Client: A phenylalanine sits on a strand at this site, with histidines nearby. The target is a translation elongation factor-like protein from unclassified Elusimicrobiota, and the binder is a nanobody.

Target: MTTKKDKNDANKKAGKPAGDLPRTPIADITPEQQIVGATFLGKVSHYFSHLHVFGVPLEAPLAVGDTIRVKGHTTDLTQKVEHMQVDHLSVQSAAPGETAAVQVADKVRPGDAVYKV

Starting nanobody: QVQLQESGGGLVQAGGSLRLSCAASGSISSTRPRGWYRQAPGKEREFVAGIGRRGSTHYADSVKGRFTISRDNAKNTVYLQMNSLKPEDTAVYYCAVILLWYTTDDGEPYYDVDYWGQGTQVTVSS

Modelled complex:
């Protein structure tokens, strides 16, 4: 049984150069998503609505205790990272190239921009 | 177009062993999280085992102690060693690249899969 296609284009070069470090040009972030002066962490890849947990493939480091802002067309929330996981393990920090799973107080949507503020 | 290629399935008697292999395309980084899933006829696909970027492993309760996931980063290949096989292990086994992997405080895993393999049949006869 195949899953729905279009989750991630297999011919995308996001993991090259090595280490799966994606690079998101500023032009691919809509004006309503941009936050001047904040560090862009990545875009929401998935949201588990039952758990209020989203995933973000990181382009910059993130740590427990950091404050993040998630911003999109229908989303604008700011909160402290109280807990996060990488690959089902609770961690205190995560590096670029890893996907962090973070609990959020309210709904976010795939494609929303995530910043460290 | 094939991102993940499973091999090693087949027919085996209960109590026997099989080793599944899954080679990934060179365009998929060898350190990305990998998983094995299975689907029996008429059932939903279920998680079997996973290995994370940092090397941590996790197993479904039904296979703990019998199955072992491992990885060879140089070959971009993940393995599932299946011992003490039971008829209820009969299923199509799928390799996956895991995009997002979260486990609740109660130990329930949630995941989003980036790429699936084509699957390999494992049949365990009584």
């Amino acid at each position: 049984m195949t899953t729905k296609k279009d989750k991630n284009d297999a011919n995308k070069k996001a993991g090259k150069p090595a280490g799966d470090l994606p690079r998101t040009p500023i032009a691919d972030i809509t004006p309503e998503q941009q936050i001047v002066g904040a560090t862009f962490l990545g875009k929401v890849s998935h949201y588990f609505s039952h758990l209020h947990v989203f995933g973000v493939p990181l382009e910059a480091p993130l740590a427990v205790g950091d404050t993040i802002r998630v911003k999109g067309h229908t989303t604008d929330l700011t909160q402290k990272v109280e807990h996060m996981q990488v690959d089902h393990l609770s961690v205190q920090s995560a590096a670029p190239g890893e996907t962090a799973a973070v609990q959020v107080a309210d709904k976010v949507r795939p494609g929303d921009a995530v910043y460290k503020v | 177009q094939v991102q993940l290629q499973e091999s090693g399935g087949g027919l085996v008697q209960a109590g026997g062993s099989l080793r599944l292999s899954c080679a990934a395309s060179g365009s998929i980084s060898s350190t990305r999280p990998r998983g094995w899933y299975r689907q029996a006829p008429g059932k939903e696909r279920e998680f079997v085992a996973g290995i994370g970027r940092r090397g941590s492993t996790h197993y479904a309760d039904s296979v703990k102690g019998r199955f072992t996931i491992s990885r060879d980063n140089a070959k971009n290949t993940v393995y599932l060693q299946m011992n003490s096989l039971k008829p209820e292990d009969t299923a199509v086994y799928y390799c996956a690249v895991i995009l997002l992997w979260y486990t609740t405080d109660d130990g329930e895993p949630y995941y989003d899969v980036d790429y699936w393999g084509q699957g390999t049949q494992v049949t365990v006869s009584s």

Consultant: Every structure here is predicted, and every binding outcome is inferred from those models without measurement. Numbering runs sequentially along each chain, with no antibody scheme.

Client: What does Asp112Ala do in the binder's CDR3?

Consultant: Predicted affinity is much higher, and this variant becomes the template. Aspartate forms a salt bridge with target Lys7 and touches His46. Alanine loses the bridge but rests against both His46 and Phe48 as the pose shifts. A small nonpolar group may suit that aromatic patch better.

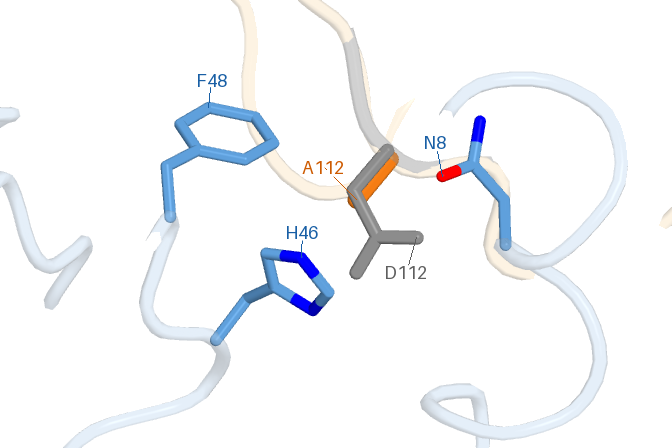
Asp112Ala near target Asn8, His46 and Phe48, with the old side chain gray, the new one orange and target residues blue. The close-ups each come from a single predicted structure, whose polar contacts are dashed; the text goes by what most predictions agree on, which may be fewer bonds.

Client: And His58Tyr + Leu100Phe?

Consultant: That comes out far behind in the prediction. In CDR2, Tyr58 still meets target His88. In CDR3, Phe100 adds target Phe54 and Thr99 to leucine's contacts, but binder Trp101 loses its backbone hydrogen bond to His88. The larger ring may displace the loop, though either mutation could be responsible.

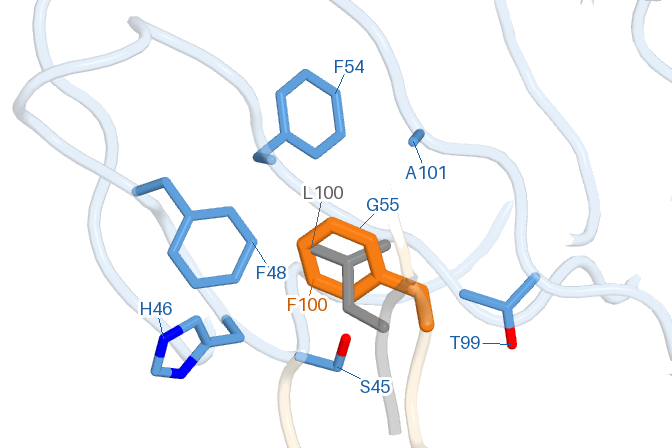
Leu100Phe among target His46, Phe48, Phe54, Gly55, Thr99 and Ala101.

Client: What about Tyr111Phe in CDR3?

Consultant: The predicted effect is positive, so it joins the template. Either ring only grazes target Phe48, and phenylalanine also brushes Thr3 and Lys4. The shifted pose brings binder Ser56 against target Leu89, but these contacts don't clearly explain the gain.

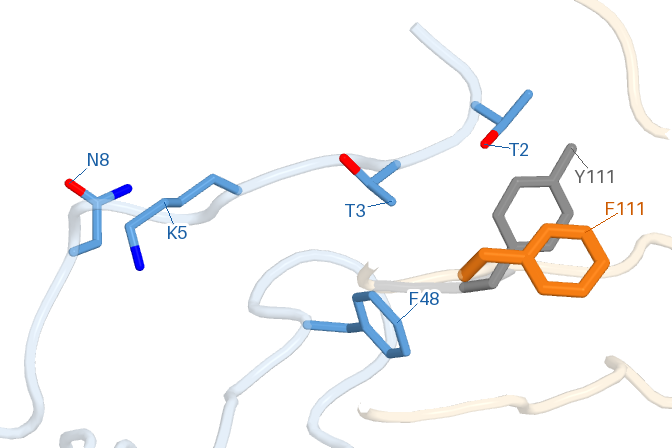
Tyr111Phe with target Thr3, Lys5 and Phe48.

Client: How does Tyr102Asn fare in the same loop?

Consultant: Predicted affinity is far lower. Tyrosine lies across target Phe48, Leu51, Val53 and Gln85, whereas the asparagine variant has no reliable modelled placement. A short amide probably cannot cover this largely hydrophobic patch.

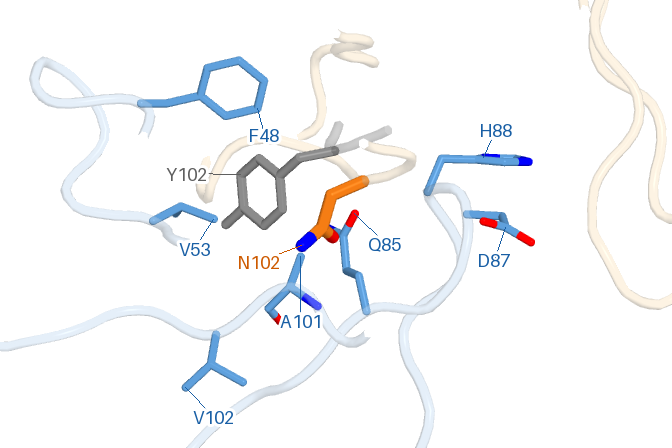
Tyr102Asn laid onto the earlier pose, near target Phe48, Val53 and Gln85.

Client: And Ala112Pro?

Consultant: It falls well behind in the prediction. Proline keeps target Phe48 but loses His46, and binder Leu99 moves from target Ser45 to His46. Its constrained backbone may distort the base of CDR3.

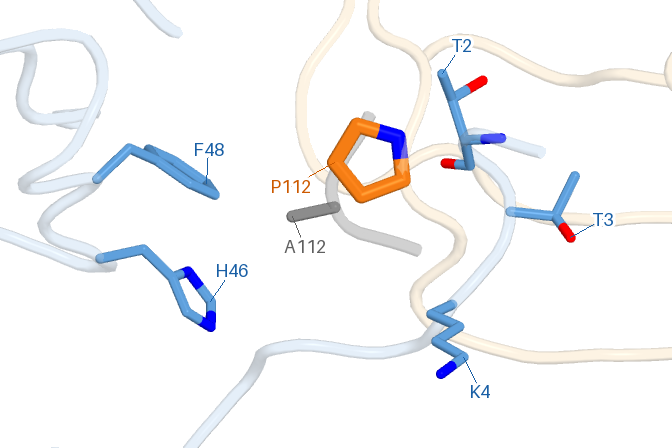
Ala112Pro beside target His46 and Phe48.

Client: What happens with Leu99Ile + Leu100Asn?

Consultant: The predicted effect is strongly negative. In the template's CDR3, Leu99 touches target Ser45, and Leu100 nestles among target His46, Phe48, Gly55 and Ala101. The variant yields no dependable pose. Burying a polar amide there is a plausible cost, but the isoleucine could contribute too.

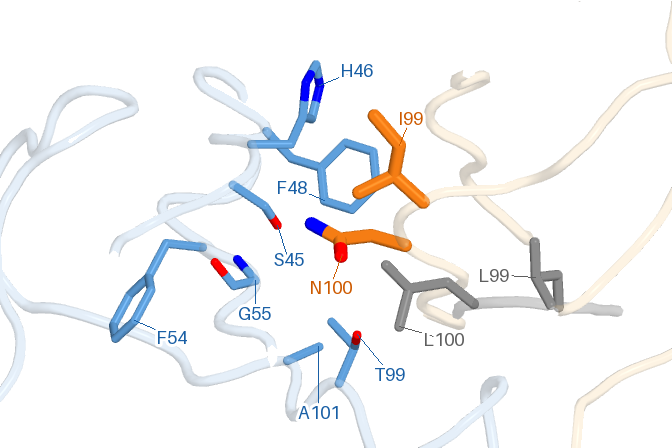
Leu99Ile + Leu100Asn near target Ser45, His46, Phe48 and Gly55.

Client: How about Arg53Lys + Tyr110Thr?

Consultant: Predicted affinity is about the same, so the template stays. In CDR2, Lys53 preserves the backbone hydrogen bond to target Asp87 and the contacts with Gly97 and Glu98. In CDR3, Thr110 keeps target Phe48 and Leu51 while giving up Lys4 and His50, which suggests those two contacts are dispensable.

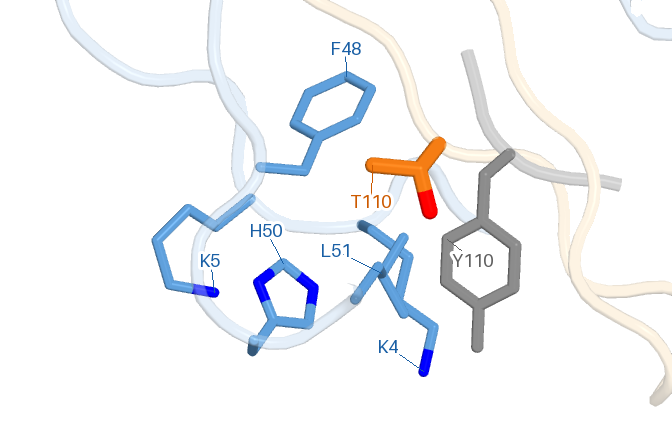
Tyr110Thr with target Lys4, Phe48, His50 and Leu51.

Client: What does Trp101Phe do?

Consultant: It comes out far behind in the prediction. The smaller CDR3 ring still meets target Asp87 and His88, and the backbone bond survives. However, the pose shifts, parting binder Pro33 from target Asp87 and binder Tyr110 from target Lys4. Tryptophan's breadth may matter, though the contacts hardly explain so large a drop.

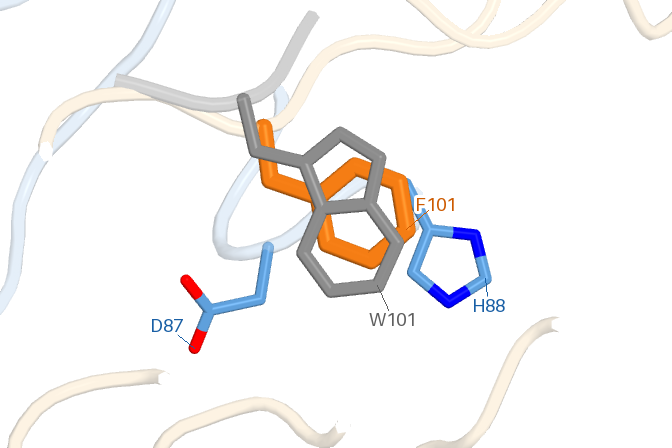
Trp101Phe against target Asp87 and His88.

Client: And His58Lys + Pro109Ser?

Consultant: This pair comes out ahead in the prediction, and both enter the template. Binder position 58 only skims target His88 before and after, while 109 in CDR3 has no lasting contact. Binder Ser56 gains a hydrogen bond to His88, so the benefit may be indirect. Neither mutation can be credited alone.

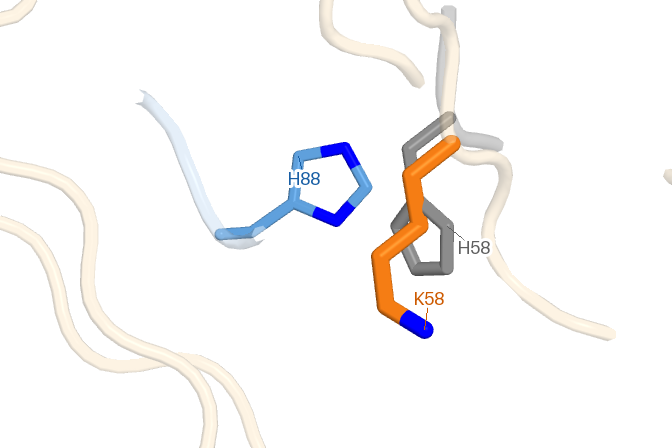
His58Lys beside target His88.

Client: What about Tyr102Asp?

Consultant: The predicted effect is sharply negative. The ring covering target Phe48, Leu51 and Val53 is gone, and no trustworthy pose emerges. A charged group is probably costly to strip of water against these nonpolar residues.

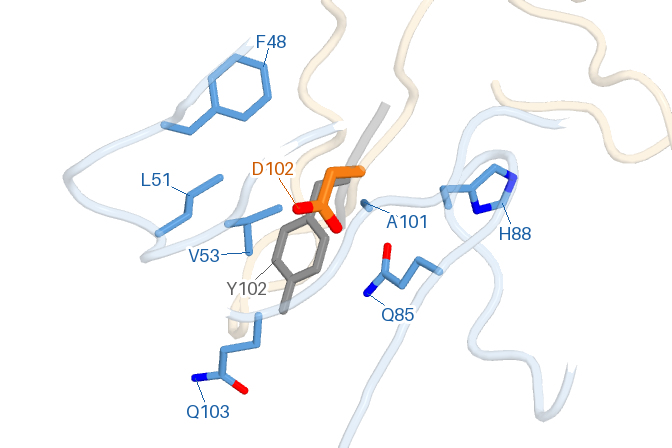
Tyr102Asp near target Phe48, Leu51, Val53 and Gln85.

Client: And Leu100Pro?

Consultant: Predicted affinity is much lower. Proline retains target His46, Phe48 and Gly55 but no longer reaches Ala101, and binder Ser56 loses its bond to target His88. Proline may force an awkward bend in CDR3.

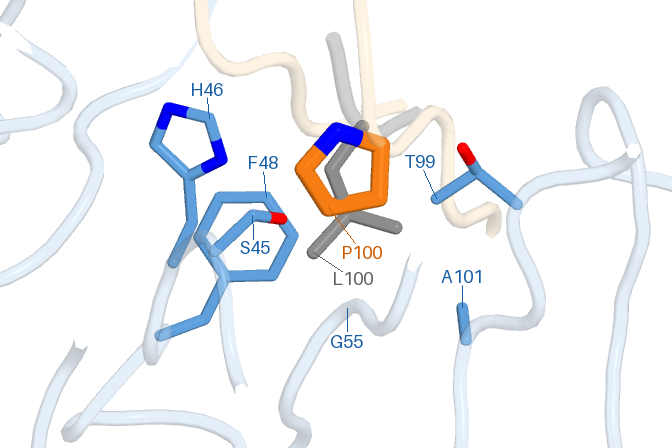
Leu100Pro among target His46, Phe48, Gly55 and Ala101.

Client: How does Leu100Val + Thr104Met compare?

Consultant: It comes out roughly level in the prediction and isn't carried forward. Valine holds target Phe48 and Gly55 but loses His46 and Ala101. Further along CDR3, methionine settles against target Leu51, which threonine only brushes. Valine may simply be tolerated, or the two mutations may offset each other.

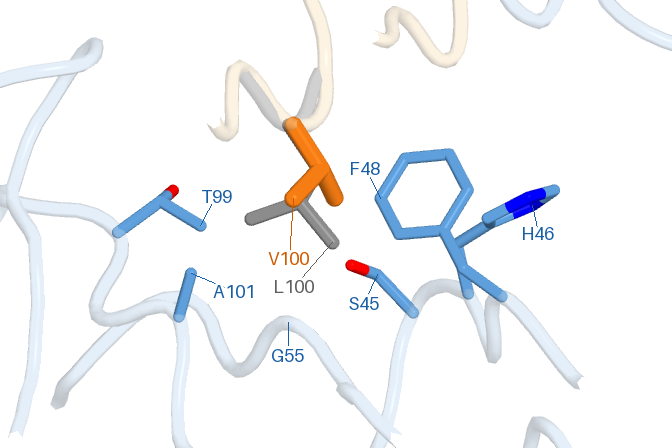
Leu100Val with target His46, Phe48, Gly55 and Ala101.

Client: What happens with Tyr102Pro?

Consultant: Predicted affinity is lower. Proline still touches target Phe48, Leu51 and Val53 but loses Gln85, and binder Trp101 loses its backbone bond to target His88. The nonpolar ring seems to suit the patch while disturbing the neighboring backbone.

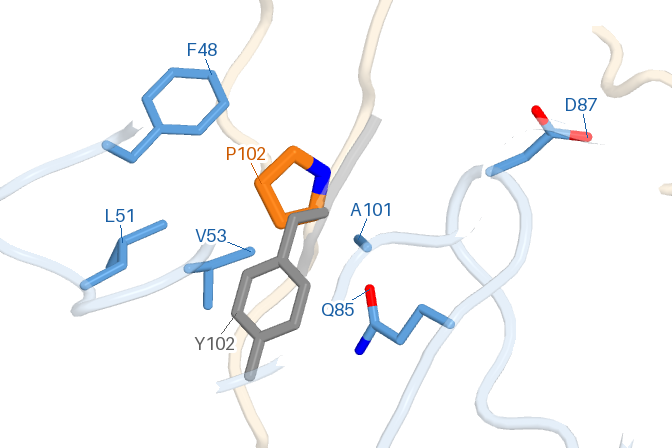
Tyr102Pro near target Phe48, Leu51, Val53 and Gln85.

Client: And Arg54Val + Ser56Leu in CDR2?

Consultant: The predicted effect is large and negative. Arginine makes a salt bridge with target Glu98 and a hydrogen bond to the Ser93 backbone, whereas valine makes no stable contact. Leucine keeps target Leu89 but cannot supply serine's bond to His88. Losing these polar links probably hurts, though each mutation's share is unknown.

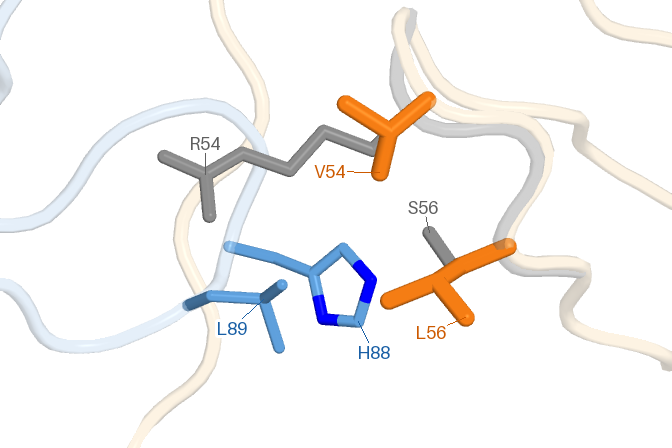
Arg54Val + Ser56Leu with target His88 and Leu89.

Client: What about Tyr102Trp + Phe111Tyr?

Consultant: That comes out behind in the prediction. Tryptophan keeps tyrosine's partners and adds target Ala101 and Gln103, while binder position 111 still just grazes target Phe48. Phe111Tyr undoes an earlier gain, so the loss cannot be pinned on tryptophan.

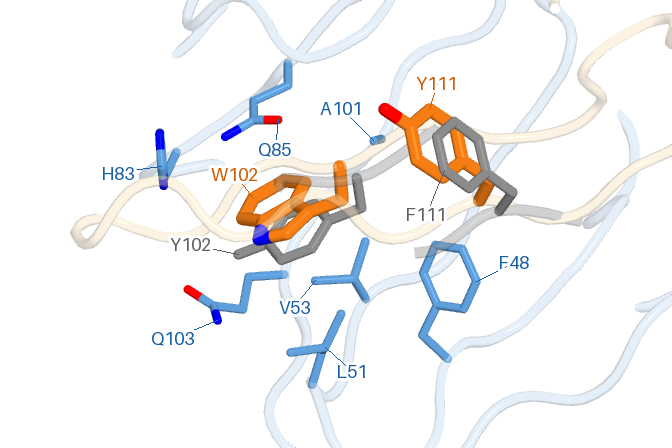
Tyr102Trp + Phe111Tyr with target Phe48, Leu51, Val53, Gln85, Ala101 and Gln103.

Client: And Ala112Glu?

Consultant: Predicted affinity is essentially unchanged, and alanine stays. Glutamate keeps target His46, loses Phe48 and forms a salt bridge with Lys12. Negative charge alone therefore seems not to explain aspartate's poorer showing, and the longer side chain may place that charge more comfortably.

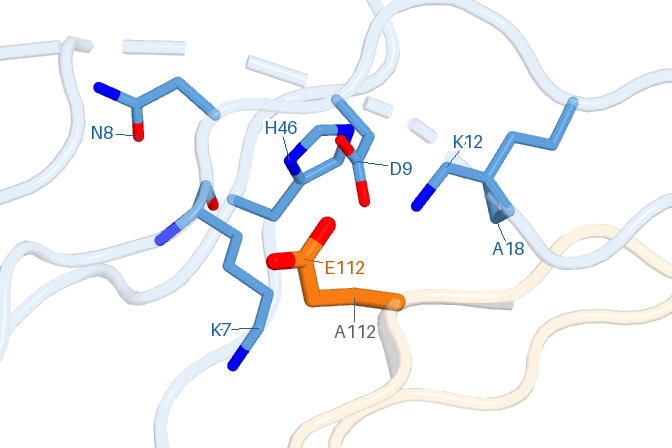
Ala112Glu near target Lys7, Lys12 and His46.

Client: Which design is best overall?

Consultant: The one carrying His58Lys + Pro109Ser + Tyr111Phe + Asp112Ala. It comes out far ahead of the start in the prediction, with a confidently modelled interface.

Its sequence: QVQLQESGGGLVQAGGSLRLSCAASGSISSTRPRGWYRQAPGKEREFVAGIGRRGSTKYADSVKGRFTISRDNAKNTVYLQMNSLKPEDTAVYYCAVILLWYTTDDGESYFAVDYWGQGTQVTVSS

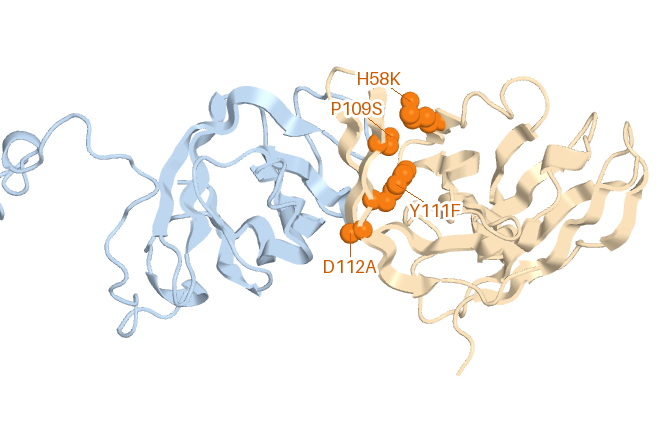
The final complex, with the target pale blue, the binder pale orange and side chains that differ from the start as orange spheres.

Client: So what does this target want from a binder?

Consultant: The predictions favor a CDR3 that covers the patch around target Phe48 with nonpolar surface. That means a medium aliphatic side chain at binder position 100 and an aromatic one at 102, with leucine and tyrosine best supported. They also favor tryptophan at binder position 101, against target Asp87 and His88.

In CDR2, they favor polar partners: Arg54 for target Glu98 and Ser93, and Ser56 for target His88. At the binder's margins, they prefer alanine or glutamate over aspartate at 112, phenylalanine at 111, and Lys58 together with Ser109. Lys53 with Thr110 appears tolerated.

They argue against short polar residues at binder position 102, and possibly at 100, against proline at 100, 102 or 112, and against making both 54 and 56 hydrophobic. Extra contacts alone do not guarantee higher predicted affinity.